Designing a small binder for RimP

A tyrosine stands at the start of a β-strand in RimP, a bacterial ribosome maturation factor, here from Actinomycetaceae. That strand and the helix beside it form the site for a 63-residue minibinder. Every structure and binding effect described here is a computer prediction, not a measurement at the bench.

Target: MAPTQIEEQVRALVEGIVTQAGAQLDAVTILKQNGDLVCRITVEEPLGAERLSSDALAEISRAISKAMDSADPISDAYMLEVSTPGLERELKKPEHWMRQIGGLVSVKLRNGDKVVGRVSQADEKSATVDTGAESHTIAYDEIKKARSRVDFGSWE

Starting binder: MILDEIFELEDSDGNRFRLRLVYDVDNDRLVITRERPKGPNPSSKEFSFEFKDGRFIVREYDR

Predicted structure:
């Protein structure tokens, strides 16, 4: 799904703000939800850094809100939503997979097969998932949907 | 546990808007949602918030 022109405008507006605050812009999505127009902006820590604190997100959200108010790229009323992706997130681009190395994933392939395991490797075109029995190298083009999963191993 | 709080605020022009703060503790996901009224709003009051002691605290700043 290609981003809309307005999503690209918002991304261009806020990406520098997010980077200057020490974070990384993940996604901008504009959608209609329950009759409301929603501008959804997802931000996260740079690769290898500690997870964003609530204080950091609050500061980023405030800076984004100020920039959006000033530039006014969306003329209709809308809901500005700024969030972190959460521990369980959809993996939609290669960087999401690279961040998940060592972690659990649940993968639904376009052919209907499912793979559940740990990510051992990831690059720009594919990721390797270890199921315990074998390793699966999966091209991103083969994936219908993938999500990171919280590891409850502390009770095992 | 999900913390979900709604605050009703006024901008500097007296327009009411809503700020919703949601924290999904188990998924460590914070969602901050603010109403943005139609059209340009350069007089919008800047506000801040913090998550402290398991609660959201919201403050308005002067322009």
């Amino acid at each position: 799904m290609a981003p809309t022109q307005i999503e690209e405008q918002v991304r261009a507006l806020v990406e520098g703000i997010v980077t200057q605050a020490g974070a990384q812009l993940d996604a901008v999505t504009i959608l209609k939800q329950n009759g409301d127009l929603v501008c959804r902006i997802t931000v996260e820590e740079p690769l290898g850094a500690e997870r964003l604190s609530s204080d950091a997100l609050a500061e980023i959200s405030r800076a984004i809100s100020k920039a959006m108010d000033s530039a006014d790229p969306i003329s209709d009323a809308y809901m500005l939503e700024v969030s972190t992706p959460g521990l369980e997130r959809e993996l939609k681009k290669p960087e999401h997979w690279m961040r998940q190395i060592g972690g659990l994933v649940s993968v639904k392939l376009r052919n209907g097969d499912k793979v559940v395991g740990r990510v051992s490797q990831a690059d720009e075109k594919s990721a390797t998932v270890d199921t315990g029995a074998e390793s699966h190298t999966i091209a991103y083009d083969e994936i219908k949907k993938a999500r990171s999963r919280v590891d409850f191993g502390s009770w095992e | 546990m999900i913390l979900d709080e709604i605050f009703e605020l006024e901008d500097s022009d007296g327009n009411r808007f809503r700020l919703r703060l949601v924290y999904d503790v188990d998924n460590d996901r914070l969602v901050i949602t603010r109403e943005r009224p139609k059209g340009p709003n350069p007089s919008s009051k800047e506000f801040s918030f913090e998550f402290k002691d398991g609660r959201f605290i919201v403050r308005e700043y002067d322009r």

The binder's third strand pairs with the target's strand, from Tyr78 through Val82 and on into the loop beyond. Edits are always to the binder, and each variant is compared with the template, the best design so far.

Variant 1. Arg34→Val and Arg36→Met replace two arginines on the pairing strand. The first hydrogen-bonds to target Ser65, and the second forms a salt bridge with target Asp69. The variant is predicted to bind far worse, with no reliable placement on RimP. Losing both polar links to the helix is a plausible cause.

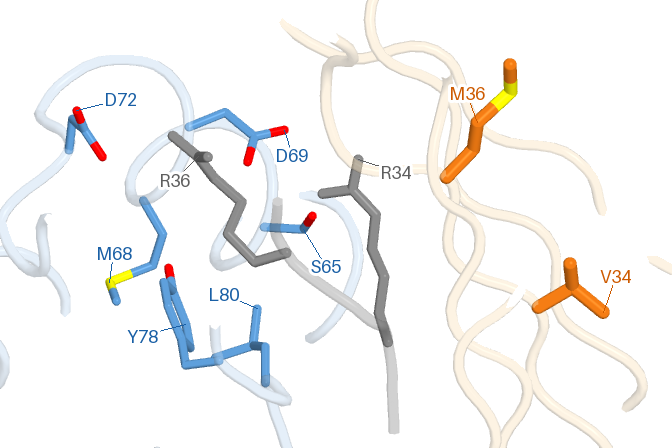
Arg34→Val and Arg36→Met on the template's pose near target Ser65, Asp69 and Tyr78, with old side chains gray, new ones orange and target residues blue. In every panel, a dashed line is a polar contact in that particular model; the text follows the consensus of the predictions, so the two can differ.

Variant 2. Arg29→Glu, Leu30→Phe, Val31→Phe and Arg34→Lys all alter the same strand. The old residues touch, respectively, the target's Thr84–Gly86 loop, Ser54 and Leu57, Glu81 and Ser83, and Ser65. Predicted binding is greatly reduced, and no convincing complex forms. Two new rings may crowd the interface, though no edit can be singled out.

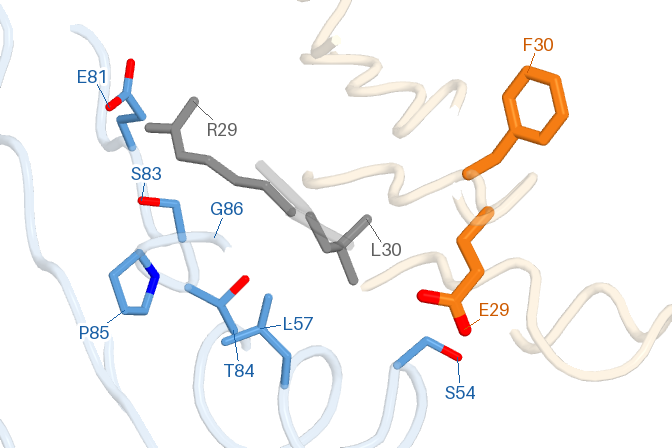
Leu30→Phe and Arg29→Glu on the template's pose, by target Leu57 and Pro85.

Variant 3. Val31→Thr changes a residue lying against target Glu81 and Ser83, while Lys38→Ala shortens one resting on target Asp76 and Ala77. Predicted binding is essentially unchanged. Neither new residue keeps a steady contact, and binder Glu46 lets go of target Arg62, so these interactions appear dispensable here.

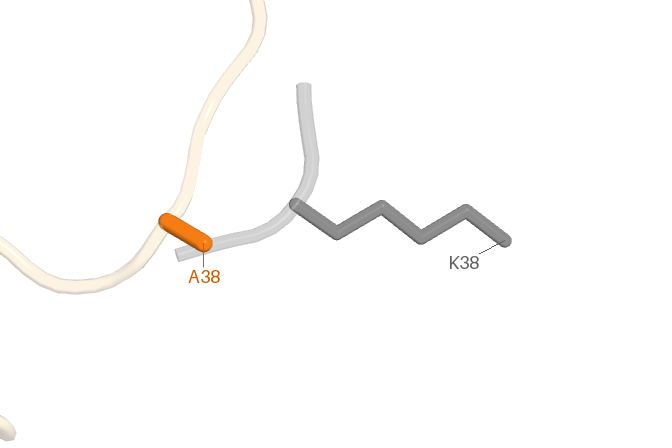
Lys38→Ala, with the template laid onto the variant's pose and no target residue close enough to draw.

Variant 4. Arg36→Leu removes the salt bridge to target Asp69, and Glu46→Tyr removes those to target Arg62 and Lys66. The variant ranks about level with the template. Leu36 keeps the backbone bond to target Tyr78 and nestles against Tyr78 and Leu80, while Tyr46 leans on target Arg62. Nonpolar packing may make up for the lost charges.

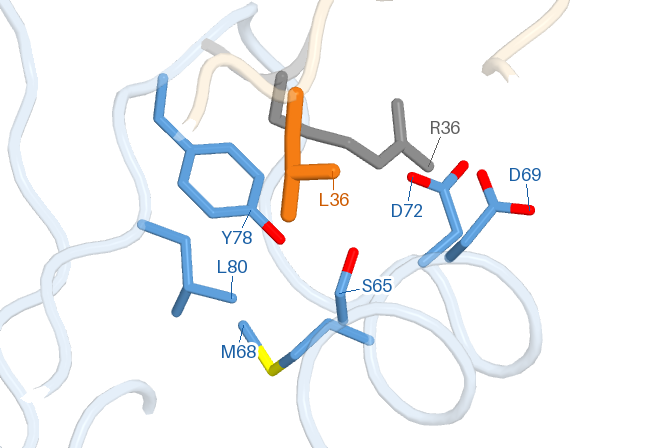
Arg36→Leu among target Asp69, Tyr78 and Leu80.

Variant 5. Asn27→Ala trims a residue that hydrogen-bonds to the backbone of target Leu87 and Glu88. Lys38→Val edits the contact with target Asp76 and Ala77. The pair is computed to be strongly unfavorable. Ala27 retains only its backbone bond to Leu87, Val38 has no steady partner, and binder Arg36 loses its bonds to target Asp69 and Tyr78. Both ends of the strand seem to loosen.

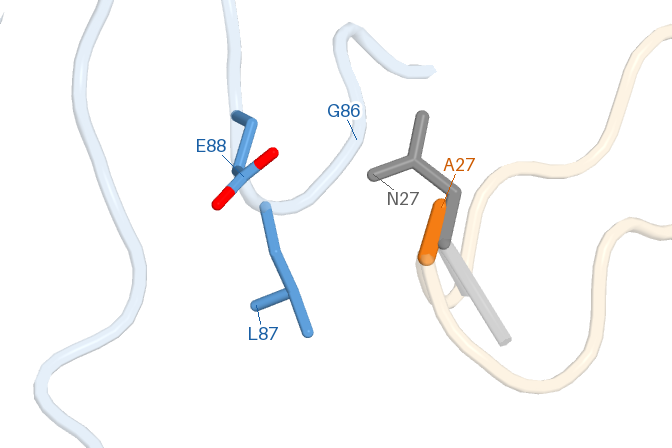
Asn27→Ala beside target Gly86, Leu87 and Glu88.

Variant 6. Asp28→Asn neutralizes the partner of target Arg51, and Arg34→Val removes the hydrogen bond to target Ser65. Ser48→Thr and Asp53→Asn change residues with little or no target contact. The variant badly underperforms in silico and finds no dependable pose. The two lost polar interactions are the likeliest suspects.

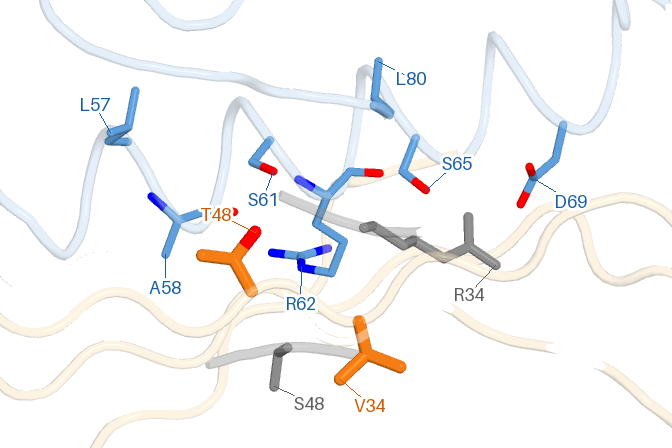
Arg34→Val and Ser48→Thr on the template's pose, near target Arg62 and Ser65.

Variant 7. Leu30→Ser and Phe49→Asn replace side chains that cover Ser54, Leu57 and Ala58 on the target helix. Gly39→Arg and Pro40→Arg alter loop residues with no steady contact. This design ranks far lower, its position on RimP uncertain. Small polar groups probably cover that patch poorly, and the loop may also change shape.

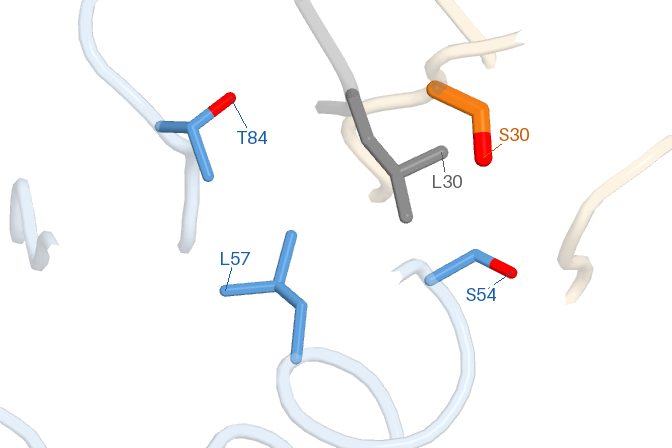
Leu30→Ser on the template's pose, facing target Ser54, Leu57 and Thr84.

Variant 8. Arg34→Tyr and Lys38→Phe put rings where flexible side chains meet target Ser65 and target Asp76 and Ala77, respectively. Predicted binding drops sharply, and no credible pose emerges. Rigid bulk may fit badly at either position.

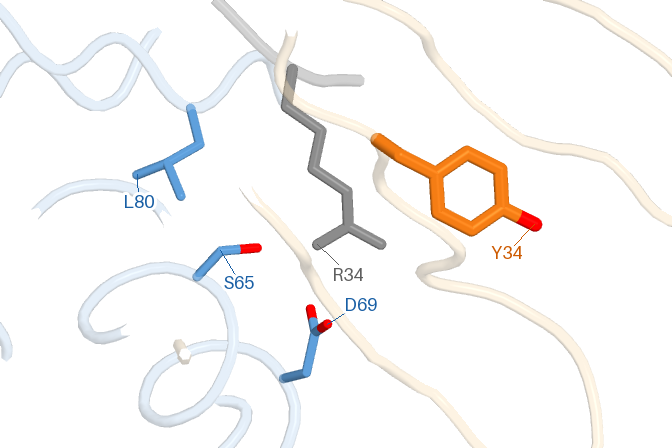
Arg34→Tyr on the template's pose, near target Ser65, Asp69 and Leu80.

Variant 9. Val31→Leu, Thr33→Ile and Arg34→Val make the strand greasier where it meets target Glu81 and Ser83, Met79, and Ser65. Ser44→Glu changes a residue that grazes target Asp69. The set is computed to be highly unfavorable, with no settled complex. Valine cannot hydrogen-bond through its side chain, and Glu44 might repel Asp69.

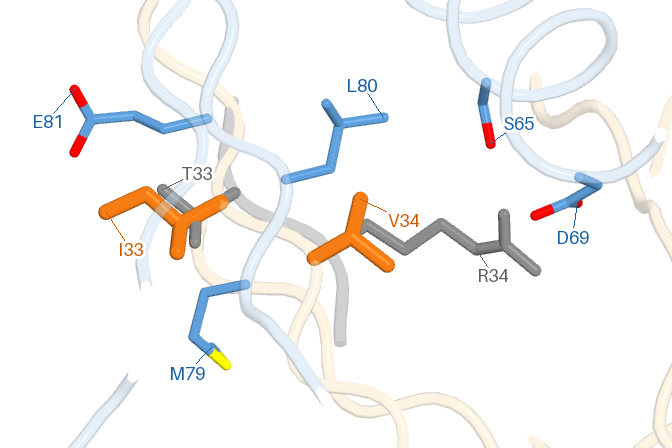
Arg34→Val and Thr33→Ile on the template's pose, by target Ser65 and Met79.

Variant 10. Asp28→Asn, Leu30→Pro, Thr33→Ile and Arg34→Val affect contacts with target Arg51, Leu57 and Thr84, Met79, and Ser65, in that order. The variant is predicted to bind much worse and cannot be placed with confidence. Proline lacks the backbone NH used in strand pairing. Val34 has also appeared only in steep losses, though never alone.

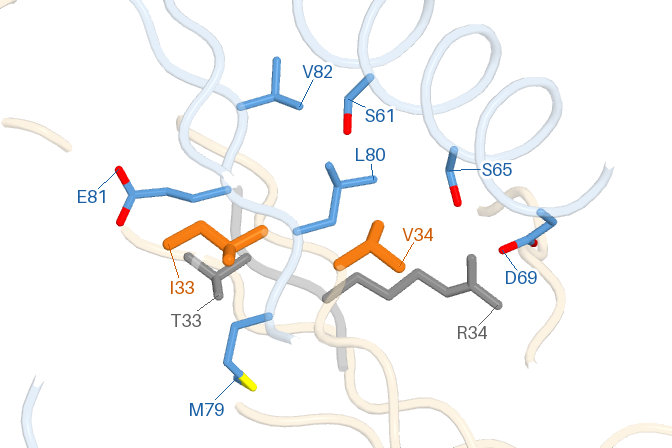
Arg34→Val and Thr33→Ile on the template's pose, near target Ser65, Met79 and Leu80.

Variant 11. Asn27→Gly and Arg29→Glu replace side chains that hydrogen-bond to the target's loop backbone, the first at Leu87 and Glu88, the second at Thr84. The result ranks far lower. Gly27 keeps its backbone bond to Leu87 and Glu29 still lies on target Pro85 and Gly86, but the side-chain bonds vanish. Together with variant 5, this suggests that Asn27 helps secure the loop.

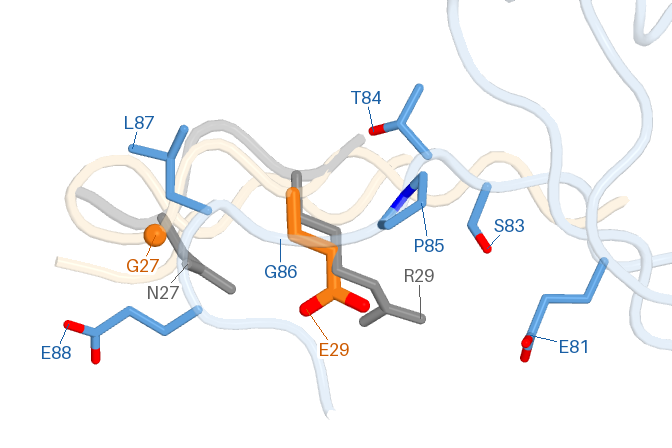
Asn27→Gly and Arg29→Glu along the target loop from Thr84 to Glu88.

Variant 12. Arg36→Lys keeps a positive charge at the residue touching target Asp69 and Tyr78, and Lys38→Ala shrinks the one on target Asp76 and Ala77. This variant outperforms the template in silico and replaces it. Lys36 preserves the old contacts, adds a hydrogen bond to target Ser65 and packs against target Leu80. Ala38 still reaches Asp76 and Ala77. Lysine may combine leucine-like packing with a salt bridge, although the two edits share the credit.

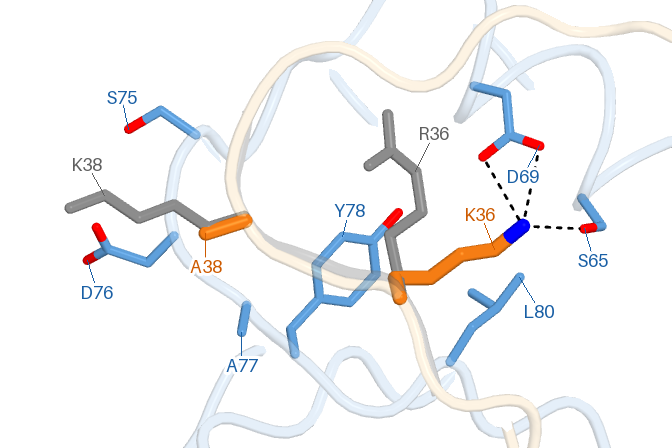
Arg36→Lys and Lys38→Ala beside target Ser65, Asp69, Asp76, Tyr78 and Leu80.

Variant 13. Arg34→Pro replaces a residue now bonded to target Ser61 and Leu80, and Ala38→Trp enlarges the one on target Asp76 and Ala77. Phe51→Trp and Tyr61→Arg change a backbone partner of target Ser54 and a faint contact with target Arg62. Predicted binding is severely reduced, with no trustworthy pose. Proline probably interrupts the pairing with Leu80.

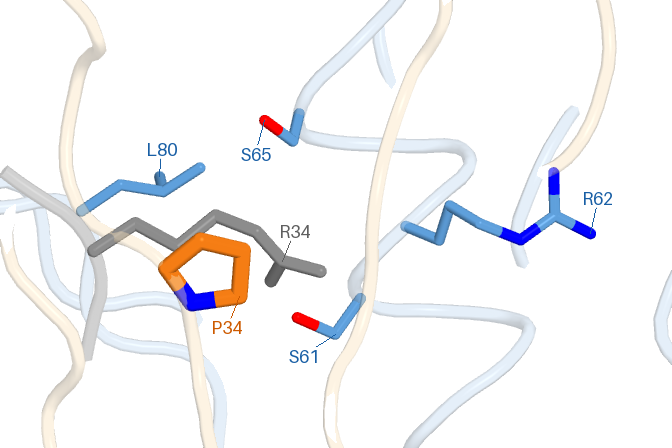
Arg34→Pro on the template's pose, near target Ser61, Ser65 and Leu80.

Variant 14. Ile32→Phe enlarges a side chain set against target Leu57 and Ser61. Ser43→Pro and Phe47→Arg alter glancing contacts with the target helix, and Phe51→Asn changes the residue whose backbone bonds to target Ser54. The variant falls far behind in silico, without a clear binding pose. Phe32 may be too large, and losing two phenylalanines could unsettle the binder's fold.

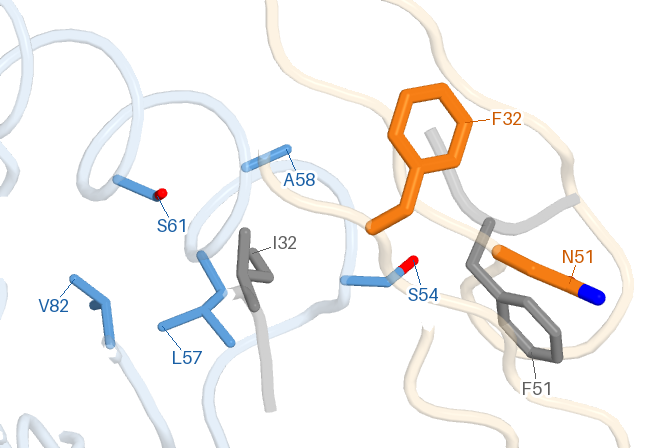
Ile32→Phe and Phe51→Asn on the template's pose, by target Ser54, Leu57 and Ser61.

Variant 15. Asp28→Thr removes the salt bridge to target Arg51, while Phe49→Ile removes the ring over target Ala58. The pair is predicted to bind far worse, and its placement is unreliable. Either loss could be responsible, though every variant lacking Asp28 has fared poorly.

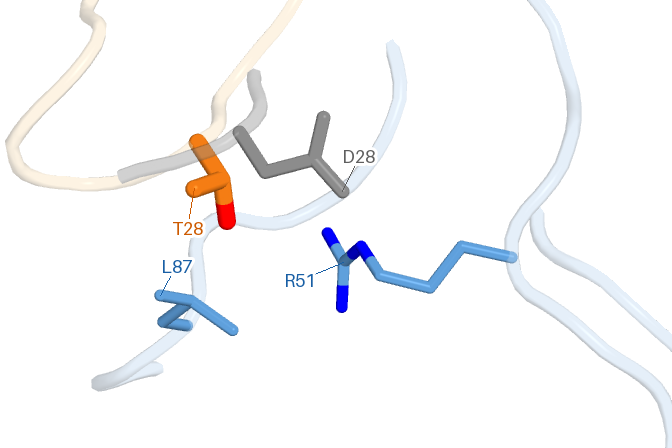
Asp28→Thr on the template's pose, next to target Arg51 and Leu87.

Variant 16. Val31→Thr, Ile32→Val and Arg34→Gln edit residues touching target Glu81 and Ser83, Leu57 and Ser61, and Ser61 and Ser65, respectively. Asn41→Lys lengthens one that just brushes target Asp69. Predicted binding is improved, and this becomes the template. Thr31 and Val32 keep their predecessors' contacts, and Gln34 hydrogen-bonds to Ser65. Lys41 gains a salt bridge with target Asp72 and a hydrogen bond to the backbone of target Ile74. That new anchor is an appealing explanation, but it is not tested alone. Gln34 shows that this position can do without a charge.

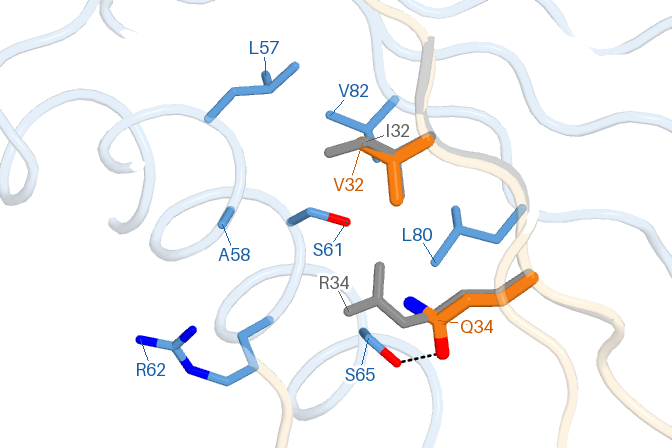
Ile32→Val and Arg34→Gln facing target Leu57, Ser61, Ser65 and Leu80.

Variant 17. Thr33→Ile changes the residue on target Met79, and Phe47→Tyr adds a hydroxyl to a ring lying against target Ser61 and Arg62. The variant ranks far lower. The binder adopts a different pose, in which neither residue steadily touches RimP. The contacts do not explain why such modest edits move it.

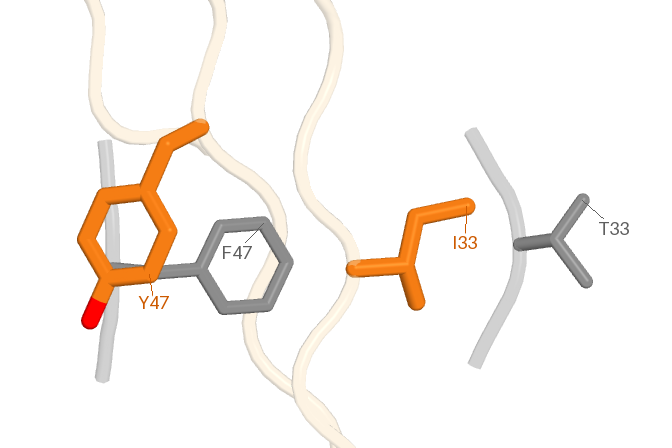
Thr33→Ile and Phe47→Tyr, with the template laid onto the variant's pose and no target residue close enough to draw.

The best design is variant 16, which carries Val31→Thr, Ile32→Val, Arg34→Gln, Arg36→Lys, Lys38→Ala and Asn41→Lys. It is predicted to bind far better than the starting binder, with a confidently modelled interface.

Final binder: MILDEIFELEDSDGNRFRLRLVYDVDNDRLTVTQEKPAGPKPSSKEFSFEFKDGRFIVREYDR

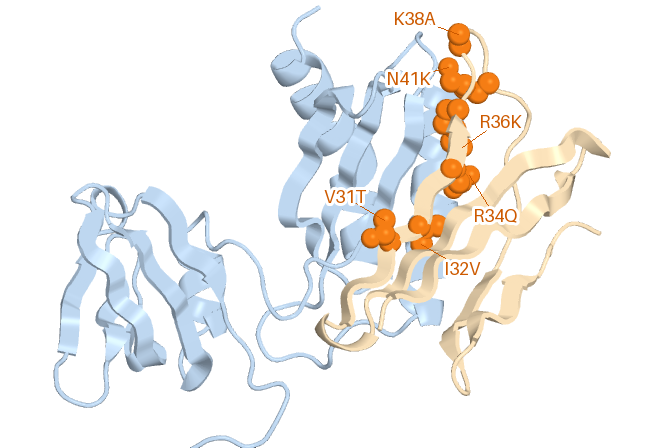
The final complex, with the target pale blue, the binder pale orange and side chains that differ from the start as orange spheres.

The predictions favor an unbroken strand, with binder positions 30, 32, 34 and 36 pairing with target Thr84, Val82, Leu80 and Tyr78. At one end, they favor Asn27 for the target's loop backbone and acidic Asp28 for target Arg51. At the other, they favor lysines at 36 and 41, facing target Asp69 and Asp72, with a small alanine at 38. In between, the best designs have medium-sized aliphatic side chains at 30 and 32 against target Leu57, threonine at 33 on target Met79, a flexible hydrogen bonder such as glutamine at 34, and phenylalanines at 47 and 49 over the helix.

Since edits always came in groups, the warnings for individual positions are tentative. The predictions argue against proline or bulky rings in the pairing strand, valine at 34, large hydrophobic groups at 38, and stripping the polar side chains from 27 and 28.